A binder for this site has to satisfy two kinds of surface at once. Part of the site is greasy, with isoleucine, leucine, proline and tryptophan side chains that are best covered by well-shaped hydrophobic groups. The rest is loop, where histidines, an acidic residue and exposed backbone call for hydrogen bonds and well-placed charge. The target is a ferritin-like domain-containing protein from the Bacteroidota/Chlorobiota group; such domains are typically built around a bundle of four helices. The binder is a 63-residue minibinder. Its structures and its binding outcomes alike were computed, and none has been measured.

Target sequence: MTNEIICNRLNEILALEISGALMYLHYSYYIYGHARIPIVGWLRSQSSEGMTHATEVGDKIISFGGDPVTAGSNKFNPSFESLDDMLRQTLRLEKEAFDAYAKLLGEVESENLVLRVFLENKIAEESEHIEEIEKMLRPDVVH

Starting binder: SDADARTSFGIIKHQLDKGSLSAAEFERYIEADIAENGGKFVLRYNPDKGEYELITVEEYRRQ

Folding the sequences together gives this model.
Amino acid sequence: MTNEIICNRLNEILALEISGALMYLHYSYYIYGHARIPIVGWLRSQSSEGMTHATEVGDKIISFGGDPVTAGSNKFNPSFESLDDMLRQTLRLEKEAFDAYAKLLGEVESENLVLRVFLENKIAEESEHIEEIEKMLRPDVVH
Amino acid sequence: SDADARTSFGIIKHQLDKGSLSAAEFERYIEADIAENGGKFVLRYNPDKGEYELITVEEYRRQ
Repeated sequence: MTNEIICNRLNEILALEISGALMYLHYSYYIYGHARIPIVGWLRSQSSEGMTHATEVGDKIISFGGDPVTAGSNKFNPSFESLDDMLRQTLRLEKEAFDAYAKLLGEVESENLVLRVFLENKIAEESEHIEEIEKMLRPDVVH
Repeated sequence: SDADARTSFGIIKHQLDKGSLSAAEFERYIEADIAENGGKFVLRYNPDKGEYELITVEEYRRQ
């Protein structure tokens, strides 16, 4: 792959990370009530982590001589009907990010070890996030 | 709804188990959490498993 093609793929991923960070922040504004403070805390910590991922992808784009995008892909619904719906929307976007990293890893030549390791680490992180959200959706009642 | 209450406590359980929310912070608001999540469920620490688990308010209040 040329550096131009790599940067185009990384910019698609950067736009997803920016959208994810904005999604978590946006949803955090609409969690009401004092008892929901931990939910707001989690959402905002996820927004901050998404911006960290965006920073890392943006720096990688610079290292390949590209120009990082300044806006997200706008791939999230700005509203949700319930907390379950909210988490399912976050899960969908996390899976899109996972797929984008995995697709790029499959295209990168074996000689580009630094980029391949970067992508593998991101795939592992996204997989862990997906599993955590899935567990949140299915807590069992214990008697 | 019950599904929405379970999801709310799923997020809170994750924060408690991860240590991002302290037991003291959770316990300060436990009655408000119960009321806002439909009055049916609450999280309780299980020392044998080292984690929080979702139980009914009826079970919680028998203690």

In the starting model, the binder's first helix lay along target Leu83, Leu87, Trp42 and Ile39. Its second helix faced target His34 and Ala35, and its second strand ran beside target Val141 and Val142. Each step below was compared with the best design so far, called the parent.

The first step made the swap I11A in the binder's first helix. Ile11 packed against target Ile39, Trp42 and Leu87. For the I11A variant, predicted affinity declined, and the parent stayed as it was. The model gave no reliable placement for Ala11. Alanine is probably too small to cover the greasy surface that isoleucine had filled.

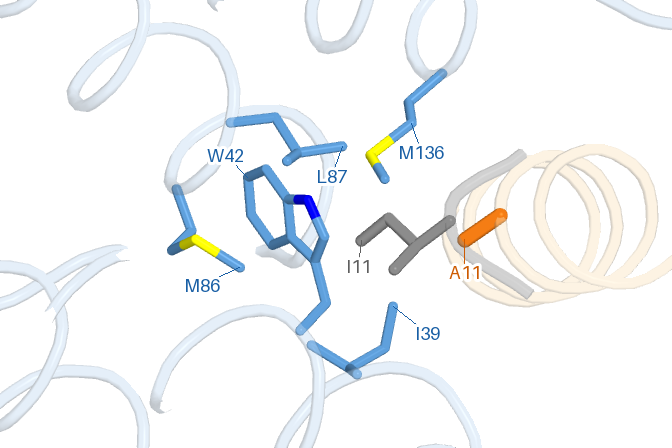
I11A in close-up, with the old side chain in gray, the new one in orange, and target Ile39, Trp42, Met86, Leu87 and Met136 in blue. Here and below, any dashes link polar atoms that lie close in one sampled model; the discussion ignores those that don't recur across predictions.

The next step combined D4E in helix 1 with D33E and E36A in helix 2. Asp4 packed on target Leu83 and its side chain hydrogen-bonded to that residue's backbone, while Asp33 and Glu36 both packed on target Ala35. The combined effect on predicted binding was favorable, and all three swaps were carried into the parent. Glu4 kept both of Asp4's interactions, while Glu33 and Ala36 made only light contact around target His34. Elsewhere, binder Arg6, Ile12 and Tyr29 gained contacts with target Val141, Ala35 and Pro38 respectively, but Phe41 and Leu54 each lost one on the strand side. The gain belongs to the set, since no swap was tested alone.

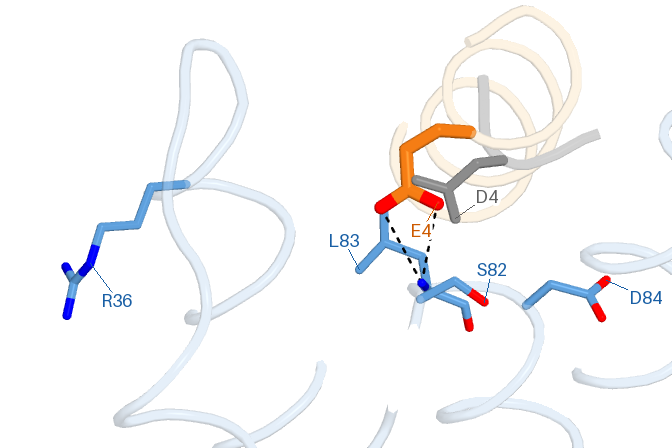
D4E in close-up, with target Arg36, Leu83, Ser82 and Asp84.

Three swaps were then introduced into this parent: I12V and Q15K in helix 1, and L21A in the loop that follows. Ile12 packed on target Ala35 and Pro38, Gln15 on target Trp42, and Leu21 on target Pro38. Together they produced a large predicted loss in binding, and none was kept. None of the new side chains could be placed with confidence. The trio removed greasy bulk and added a charge at the same time, so the loss cannot yet be assigned.

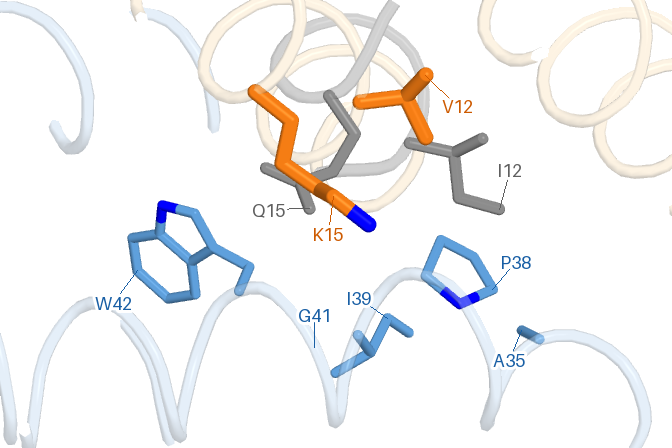
I12V and Q15K in close-up, with target Ala35, Pro38, Ile39, Gly41 and Trp42.

Another change to the binder joined S8V and I11M in helix 1 with Y29G in helix 2. Ser8 only grazed target Ile39 and Leu83, Ile11 covered target Ile39, Trp42 and Leu87, and Tyr29 packed on target Pro38. The predicted outcome was a steep decline, and the parent was unchanged. The new side chains had no trustworthy positions. Y29G erased an entire aromatic side chain, a plausible contributor, but the three effects cannot be separated.

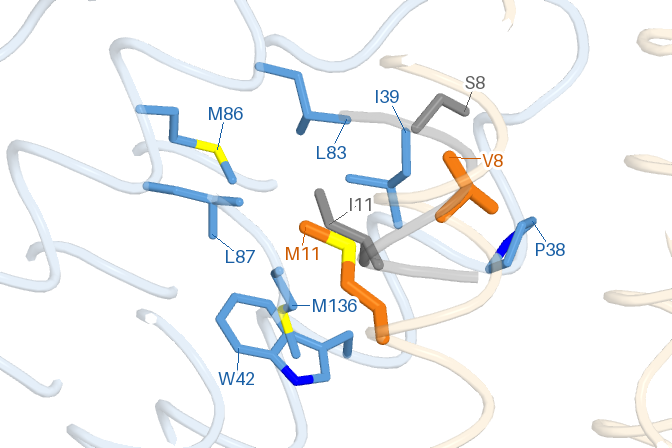
S8V and I11M in close-up, with target Pro38, Ile39, Trp42, Leu83, Met86, Leu87 and Met136.

The following step made I12V alone. Ile12 still packed on target Ala35 and Pro38. The variant behaved as an improved binder by prediction, and Val12 joined the parent. It packed on target Pro38 and Ile39, while binder Glu4, Arg6 and Tyr29 picked up contacts with target Ser82, Pro139 and Ala35. Valine stays hydrophobic but is slightly smaller, which may suit this spot better. The result also clarifies the earlier trio: its loss more likely came from Q15K, L21A or their combination than from I12V.

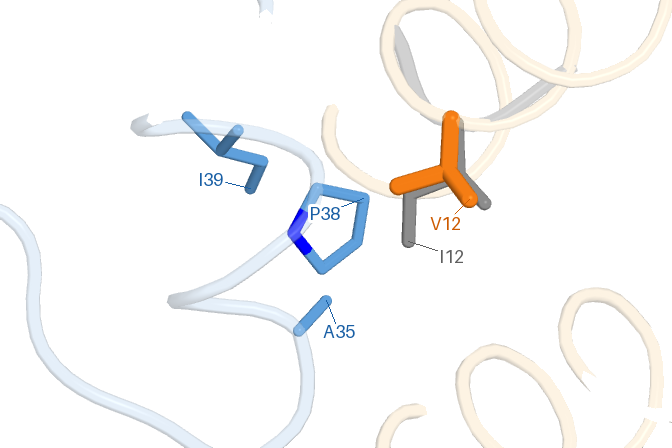
I12V in close-up, with target Ala35, Pro38 and Ile39.

Next came E4R and F9R in helix 1 with Y52E in strand 2. Glu4 packed on target Ser82 and Leu83 and hydrogen-bonded through its side chain to the Leu83 backbone. Phe9 packed on target Pro139, and Tyr52 lightly touched target Asp140. For this variant, predicted affinity fell sharply, and the parent was retained. No new side chain was confidently placed. All three swaps altered charge, which probably disrupted the existing fit, though the share of each is unknown.

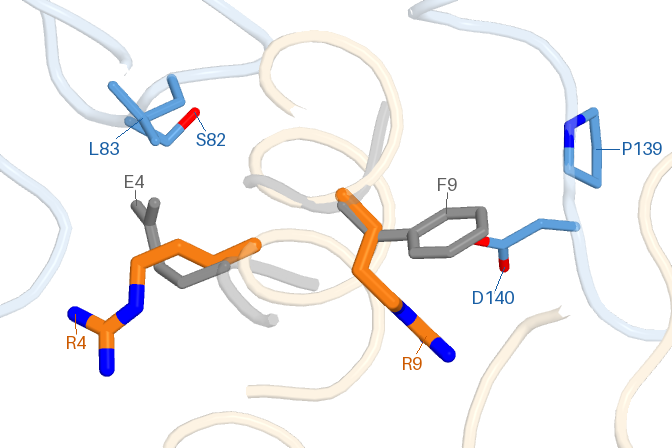
E4R and F9R in close-up, with target Ser82, Leu83, Pro139 and Asp140.

The next step paired I55V in strand 2 with E59A in helix 3. Ile55 packed on target Val142 and Glu59 on target His143. The pair's effect on predicted binding was favorable, and both swaps entered the parent. Val55 and Ala59 touched the same target residues as before, so the contacts do not explain the gain, nor do they show which swap supplied it.

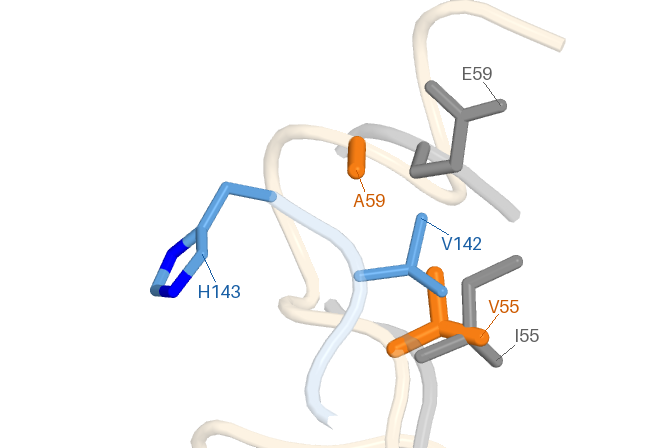
I55V and E59A in close-up, with target Val142 and His143.

R6K was then introduced into the parent. Arg6, in helix 1, packed on target Pro139 and Val141. The swap produced no clear net change in predicted binding, and Arg6 was kept. Lys6 held on to target Val141 but not Pro139. Lysine is also long and positively charged, which may be why the exchange was tolerated.

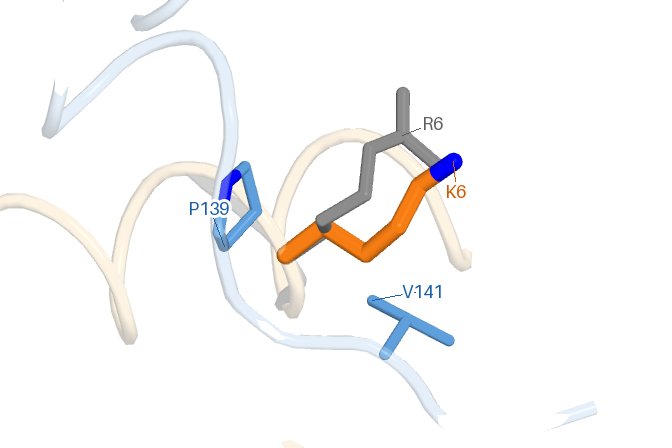
R6K in close-up, with target Pro139 and Val141.

In the next step the change was E51R, in strand 2. Glu51 had only a slight contact with target Asp140. The predicted outcome was a large decline, and Glu51 stayed. Arg51 made no lasting contact with the target. Binder Val12 lost target Ile39, Tyr29 lost target Pro38, and Glu33 exchanged its bond to the His34 backbone for another hydrogen bond with that residue. An arginine near an aspartate might have been expected to help, so simple charge pairing does not account for this result.

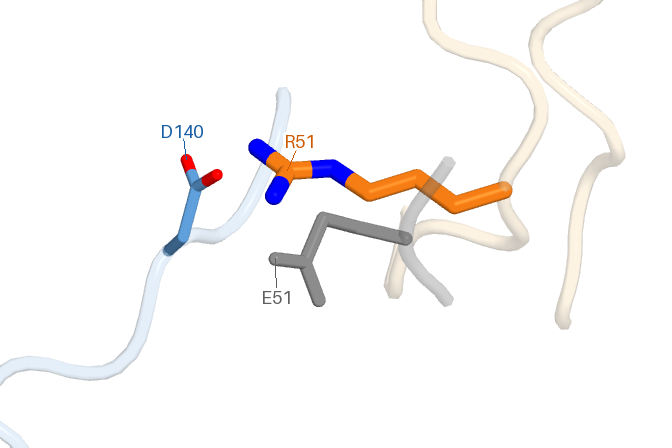
E51R in close-up, with the old binder laid onto the new pose and target Asp140 shown.

The step after that returned to position 6 with R6I. Arg6 still packed on target Pro139 and Val141. The variant was predicted to be a badly compromised binder, and the parent kept its arginine. Ile6 packed on target Pro139, and binder Leu54 gained target Val141, but Phe9, Val12 and Tyr29 lost contacts with target Pro139, Ile39 and Ala35. Isoleucine lacks the positive charge that lysine had preserved, which probably matters here.

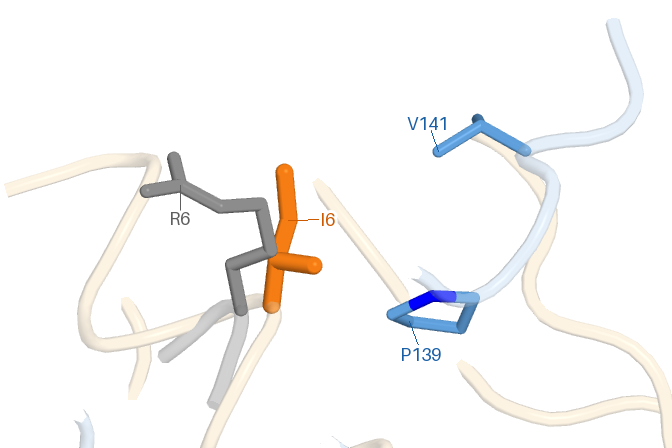
R6I in close-up, with target Pro139 and Val141.

R62A came next, in helix 3. The side chain of Arg62 hydrogen-bonded to the backbone of target His143. For the R62A variant, predicted affinity declined strongly, and Arg62 was retained. Ala62 had no stable target contact, and binder Arg6, Phe9 and Val12 lost contacts with target Val141, Pro139 and Ile39. Alanine has no polar group with which to replace the missing hydrogen bond, the likely root of the loss.

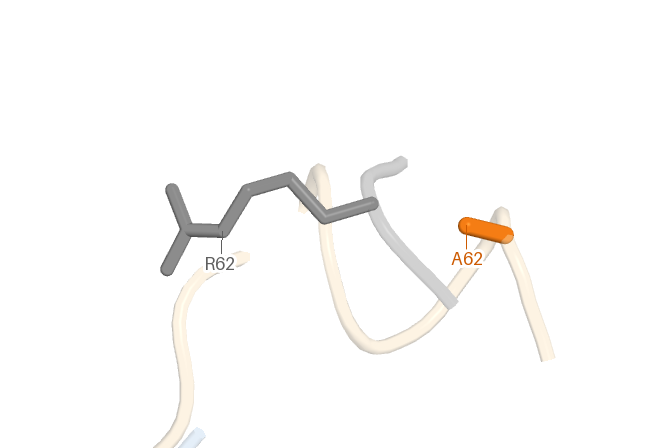
R62A in close-up, with the old binder laid onto the new pose and no target residue near enough to be drawn.

The next swap was Q15W in helix 1, where Gln15 packed on target Trp42. Its effect on predicted binding was severely detrimental, and glutamine remained. Trp15 could not be placed with confidence. One aromatic ring can stack well on another, but tryptophan is far larger than glutamine and was probably too bulky for this position.

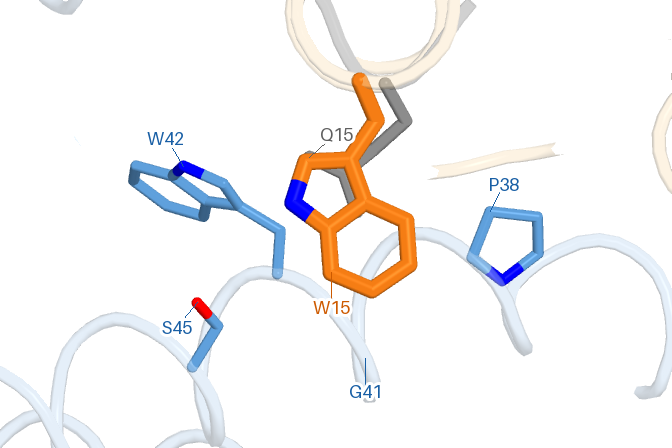
Q15W in close-up, with target Pro38, Gly41, Trp42 and Ser45.

E53D was then introduced into the parent, in strand 2. Glu53 packed on target Val142. The swap produced a large predicted loss, and Glu53 was kept. Asp53 still packed on target Val142, and Leu54 even gained target Pro139 and Val141, while Glu33 formed a new hydrogen bond with target His34. Against that, binder Arg6, Phe9 and Val12 lost contacts with target Val141, Pro139 and Ile39. Aspartate keeps the charge but is shorter, so length may matter.

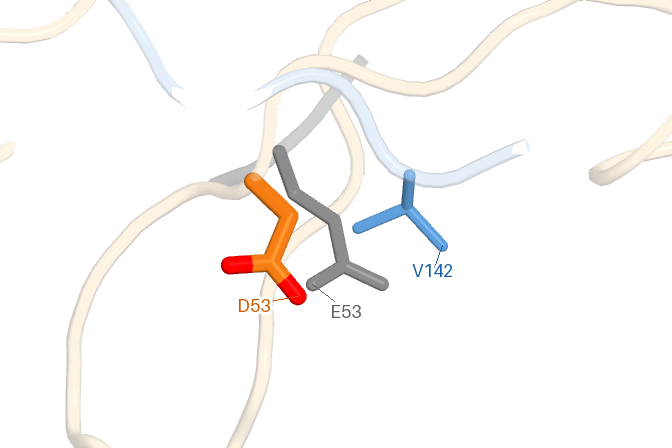
E53D in close-up, with the old binder laid onto the new pose and target Val142 shown.

Another step combined S8I in helix 1 with E51R in strand 2. Ser8 brushed target Ile39 and Leu83, and Glu51 brushed target Asp140. The predicted outcome was a large decline, and the parent stood. Neither new side chain had a dependable position. E51R had already been strongly unfavorable alone, so this pair says little about S8I itself.

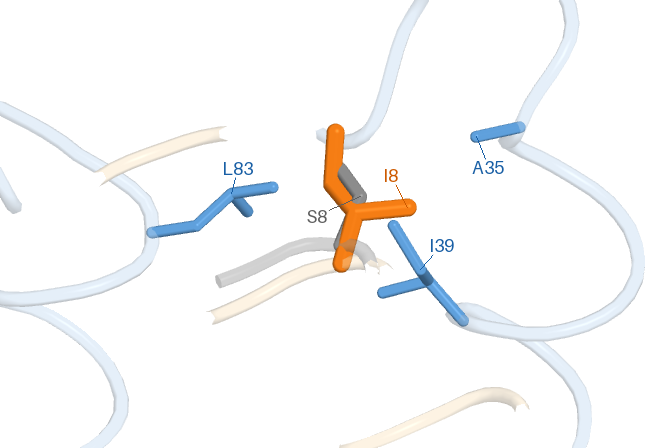
S8I in close-up, with target Ala35, Ile39 and Leu83.

The next variant carried T56S in strand 2. Thr56 shared a backbone-to-backbone hydrogen bond with target Val142 and packed on target His143. The variant was predicted to be roughly equivalent to the parent, which kept its threonine. Ser56 retained the backbone bond but lost the packing on target His143. That packing therefore seems to contribute little.

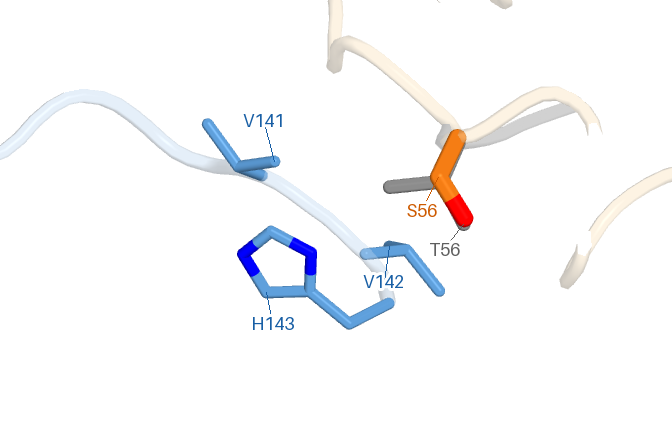
T56S in close-up, with target Val141, Val142 and His143.

Position 53 was revisited with E53G. Glu53 packed on target Val142, as before. For E53G, predicted affinity declined, and the parent was unchanged. Gly53 merely skimmed target Asp140, although binder Lys49 gained a salt bridge with Asp140 and Leu54 gained target Val141. Glycine has no side chain with which to cover target Val142, and the new contacts evidently did not compensate.

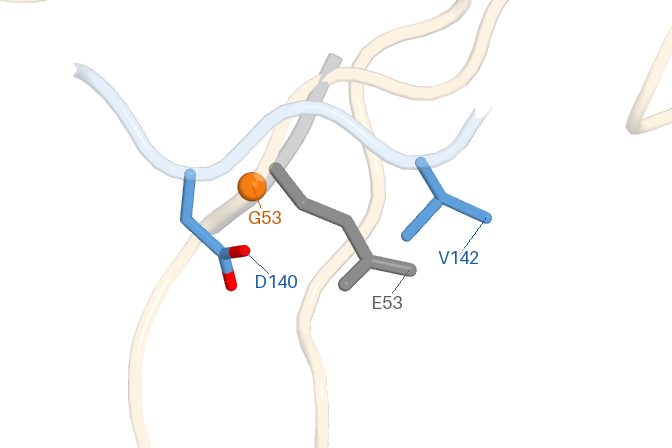
E53G in close-up, with target Asp140 and Val142.

The same glutamate was next changed by E53R. The effect on predicted binding was strongly detrimental, and Glu53 again remained. Arg53 still packed on target Val142, and Leu54 gained target Val141. The swap reversed the charge, yet aspartate, which preserved it, had also fared very poorly. Glycine, which lost the Val142 contact, fell less far than either. The contacts do not explain that order.

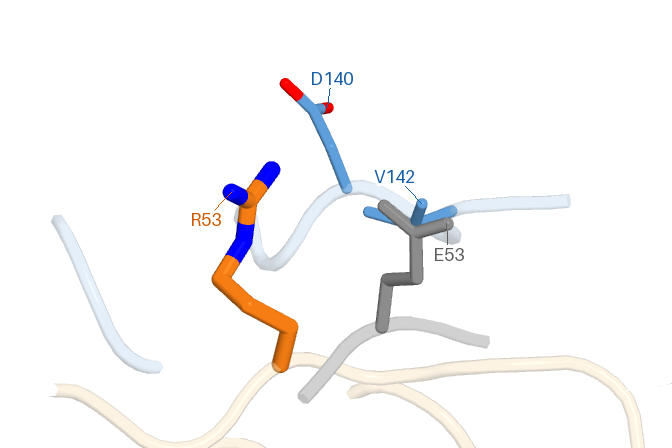
E53R in close-up, with target Asp140 and Val142.

R6I and E51R were then introduced together. Arg6 packed on target Pro139 and Val141, and Glu51 barely reached target Asp140. The pair produced a large predicted loss, and neither swap was kept. Ile6 touched both of arginine's former partners, while Arg51 found no steady one. Binder Phe9 and Val12 lost target Pro139 and Ile39, and Glu33 lost its bond to the His34 backbone. Each swap had been strongly unfavorable alone, and pairing them brought no rescue. Touching the same residues was evidently not enough for Ile6 to replace arginine.

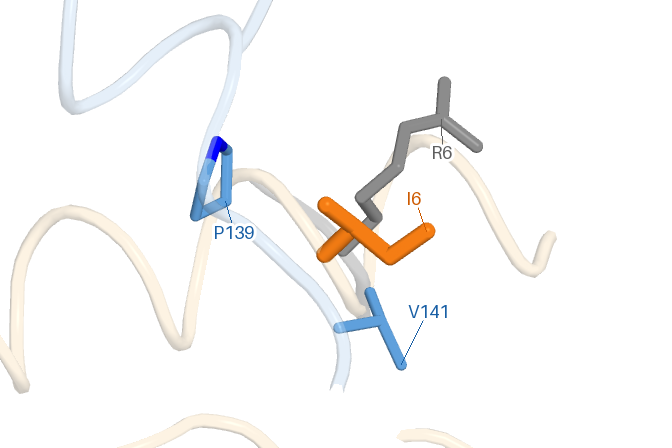
R6I in close-up, with target Pro139 and Val141.

A further step joined A32L in helix 2 with L54R and T56F in strand 2. Ala32 packed on target His34. Leu54 shared backbone-to-backbone hydrogen bonds with target Asp140 and Val142, and Thr56 did so with Val142 while packing on target His143. The variant was predicted to be a severely compromised binder, and the parent survived intact. None of the new side chains was placed reliably. All three are larger than those they replaced, so crowding is a reasonable suspicion, but the swaps were not separated.

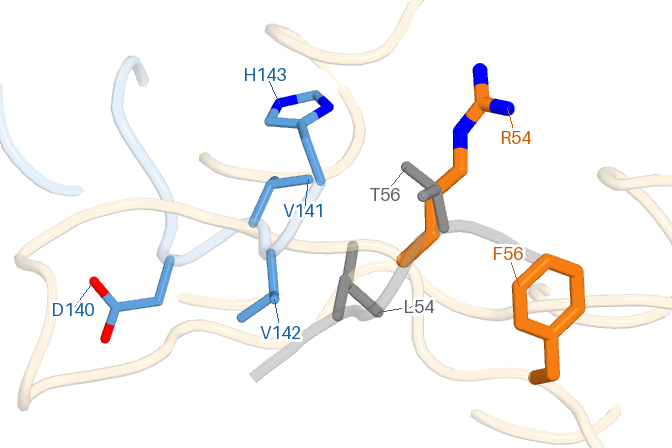
L54R and T56F in close-up, with the variant laid onto the earlier design's pose and target Asp140, Val141, Val142 and His143 shown.

The best design was therefore the parent carrying D4E, D33E, E36A, I12V, I55V and E59A, and its predicted binding was far better than that of the starting binder.

Final binder: SDAEARTSFGIVKHQLDKGSLSAAEFERYIEAEIAANGGKFVLRYNPDKGEYELVTVEAYRRQ

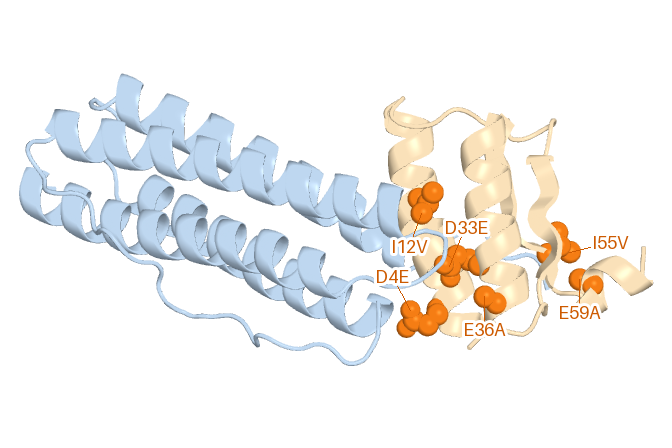
The whole final complex, with the target in pale blue, the binder in pale orange, and the side chains that differ from the start as orange spheres.

Taken together, the predictions favor a binder that fits its greasy face closely and keeps its polar groups in place. At position 11, an isoleucine covers target Ile39, Trp42 and Leu87, and alanine is too little; methionine failed only in company, so it remains unjudged. At position 12, valine is favored over isoleucine against target Pro38 and Ile39. Position 15, beside target Trp42, favors glutamine over tryptophan, and lysine is doubtful because it was tried only within a losing set.

Around the loops, position 6 wants a long, positively charged side chain, either arginine or lysine, and not isoleucine. Position 62 wants arginine, whose side chain bonds to the backbone of target His143. Glutamates at 4 and 33 can bond to the backbone of target Leu83 and of His34 and Ala35, though their benefit was seen only together with E36A. On the strand, glutamate is favored at 51 and 53 for reasons the contacts leave open, while position 56 accepts threonine or serine beside its backbone bond to target Val142. What to avoid is trimming Ile11, removing the charge at position 6, or placing arginine at 51 or 53 on the strength of target Asp140 alone.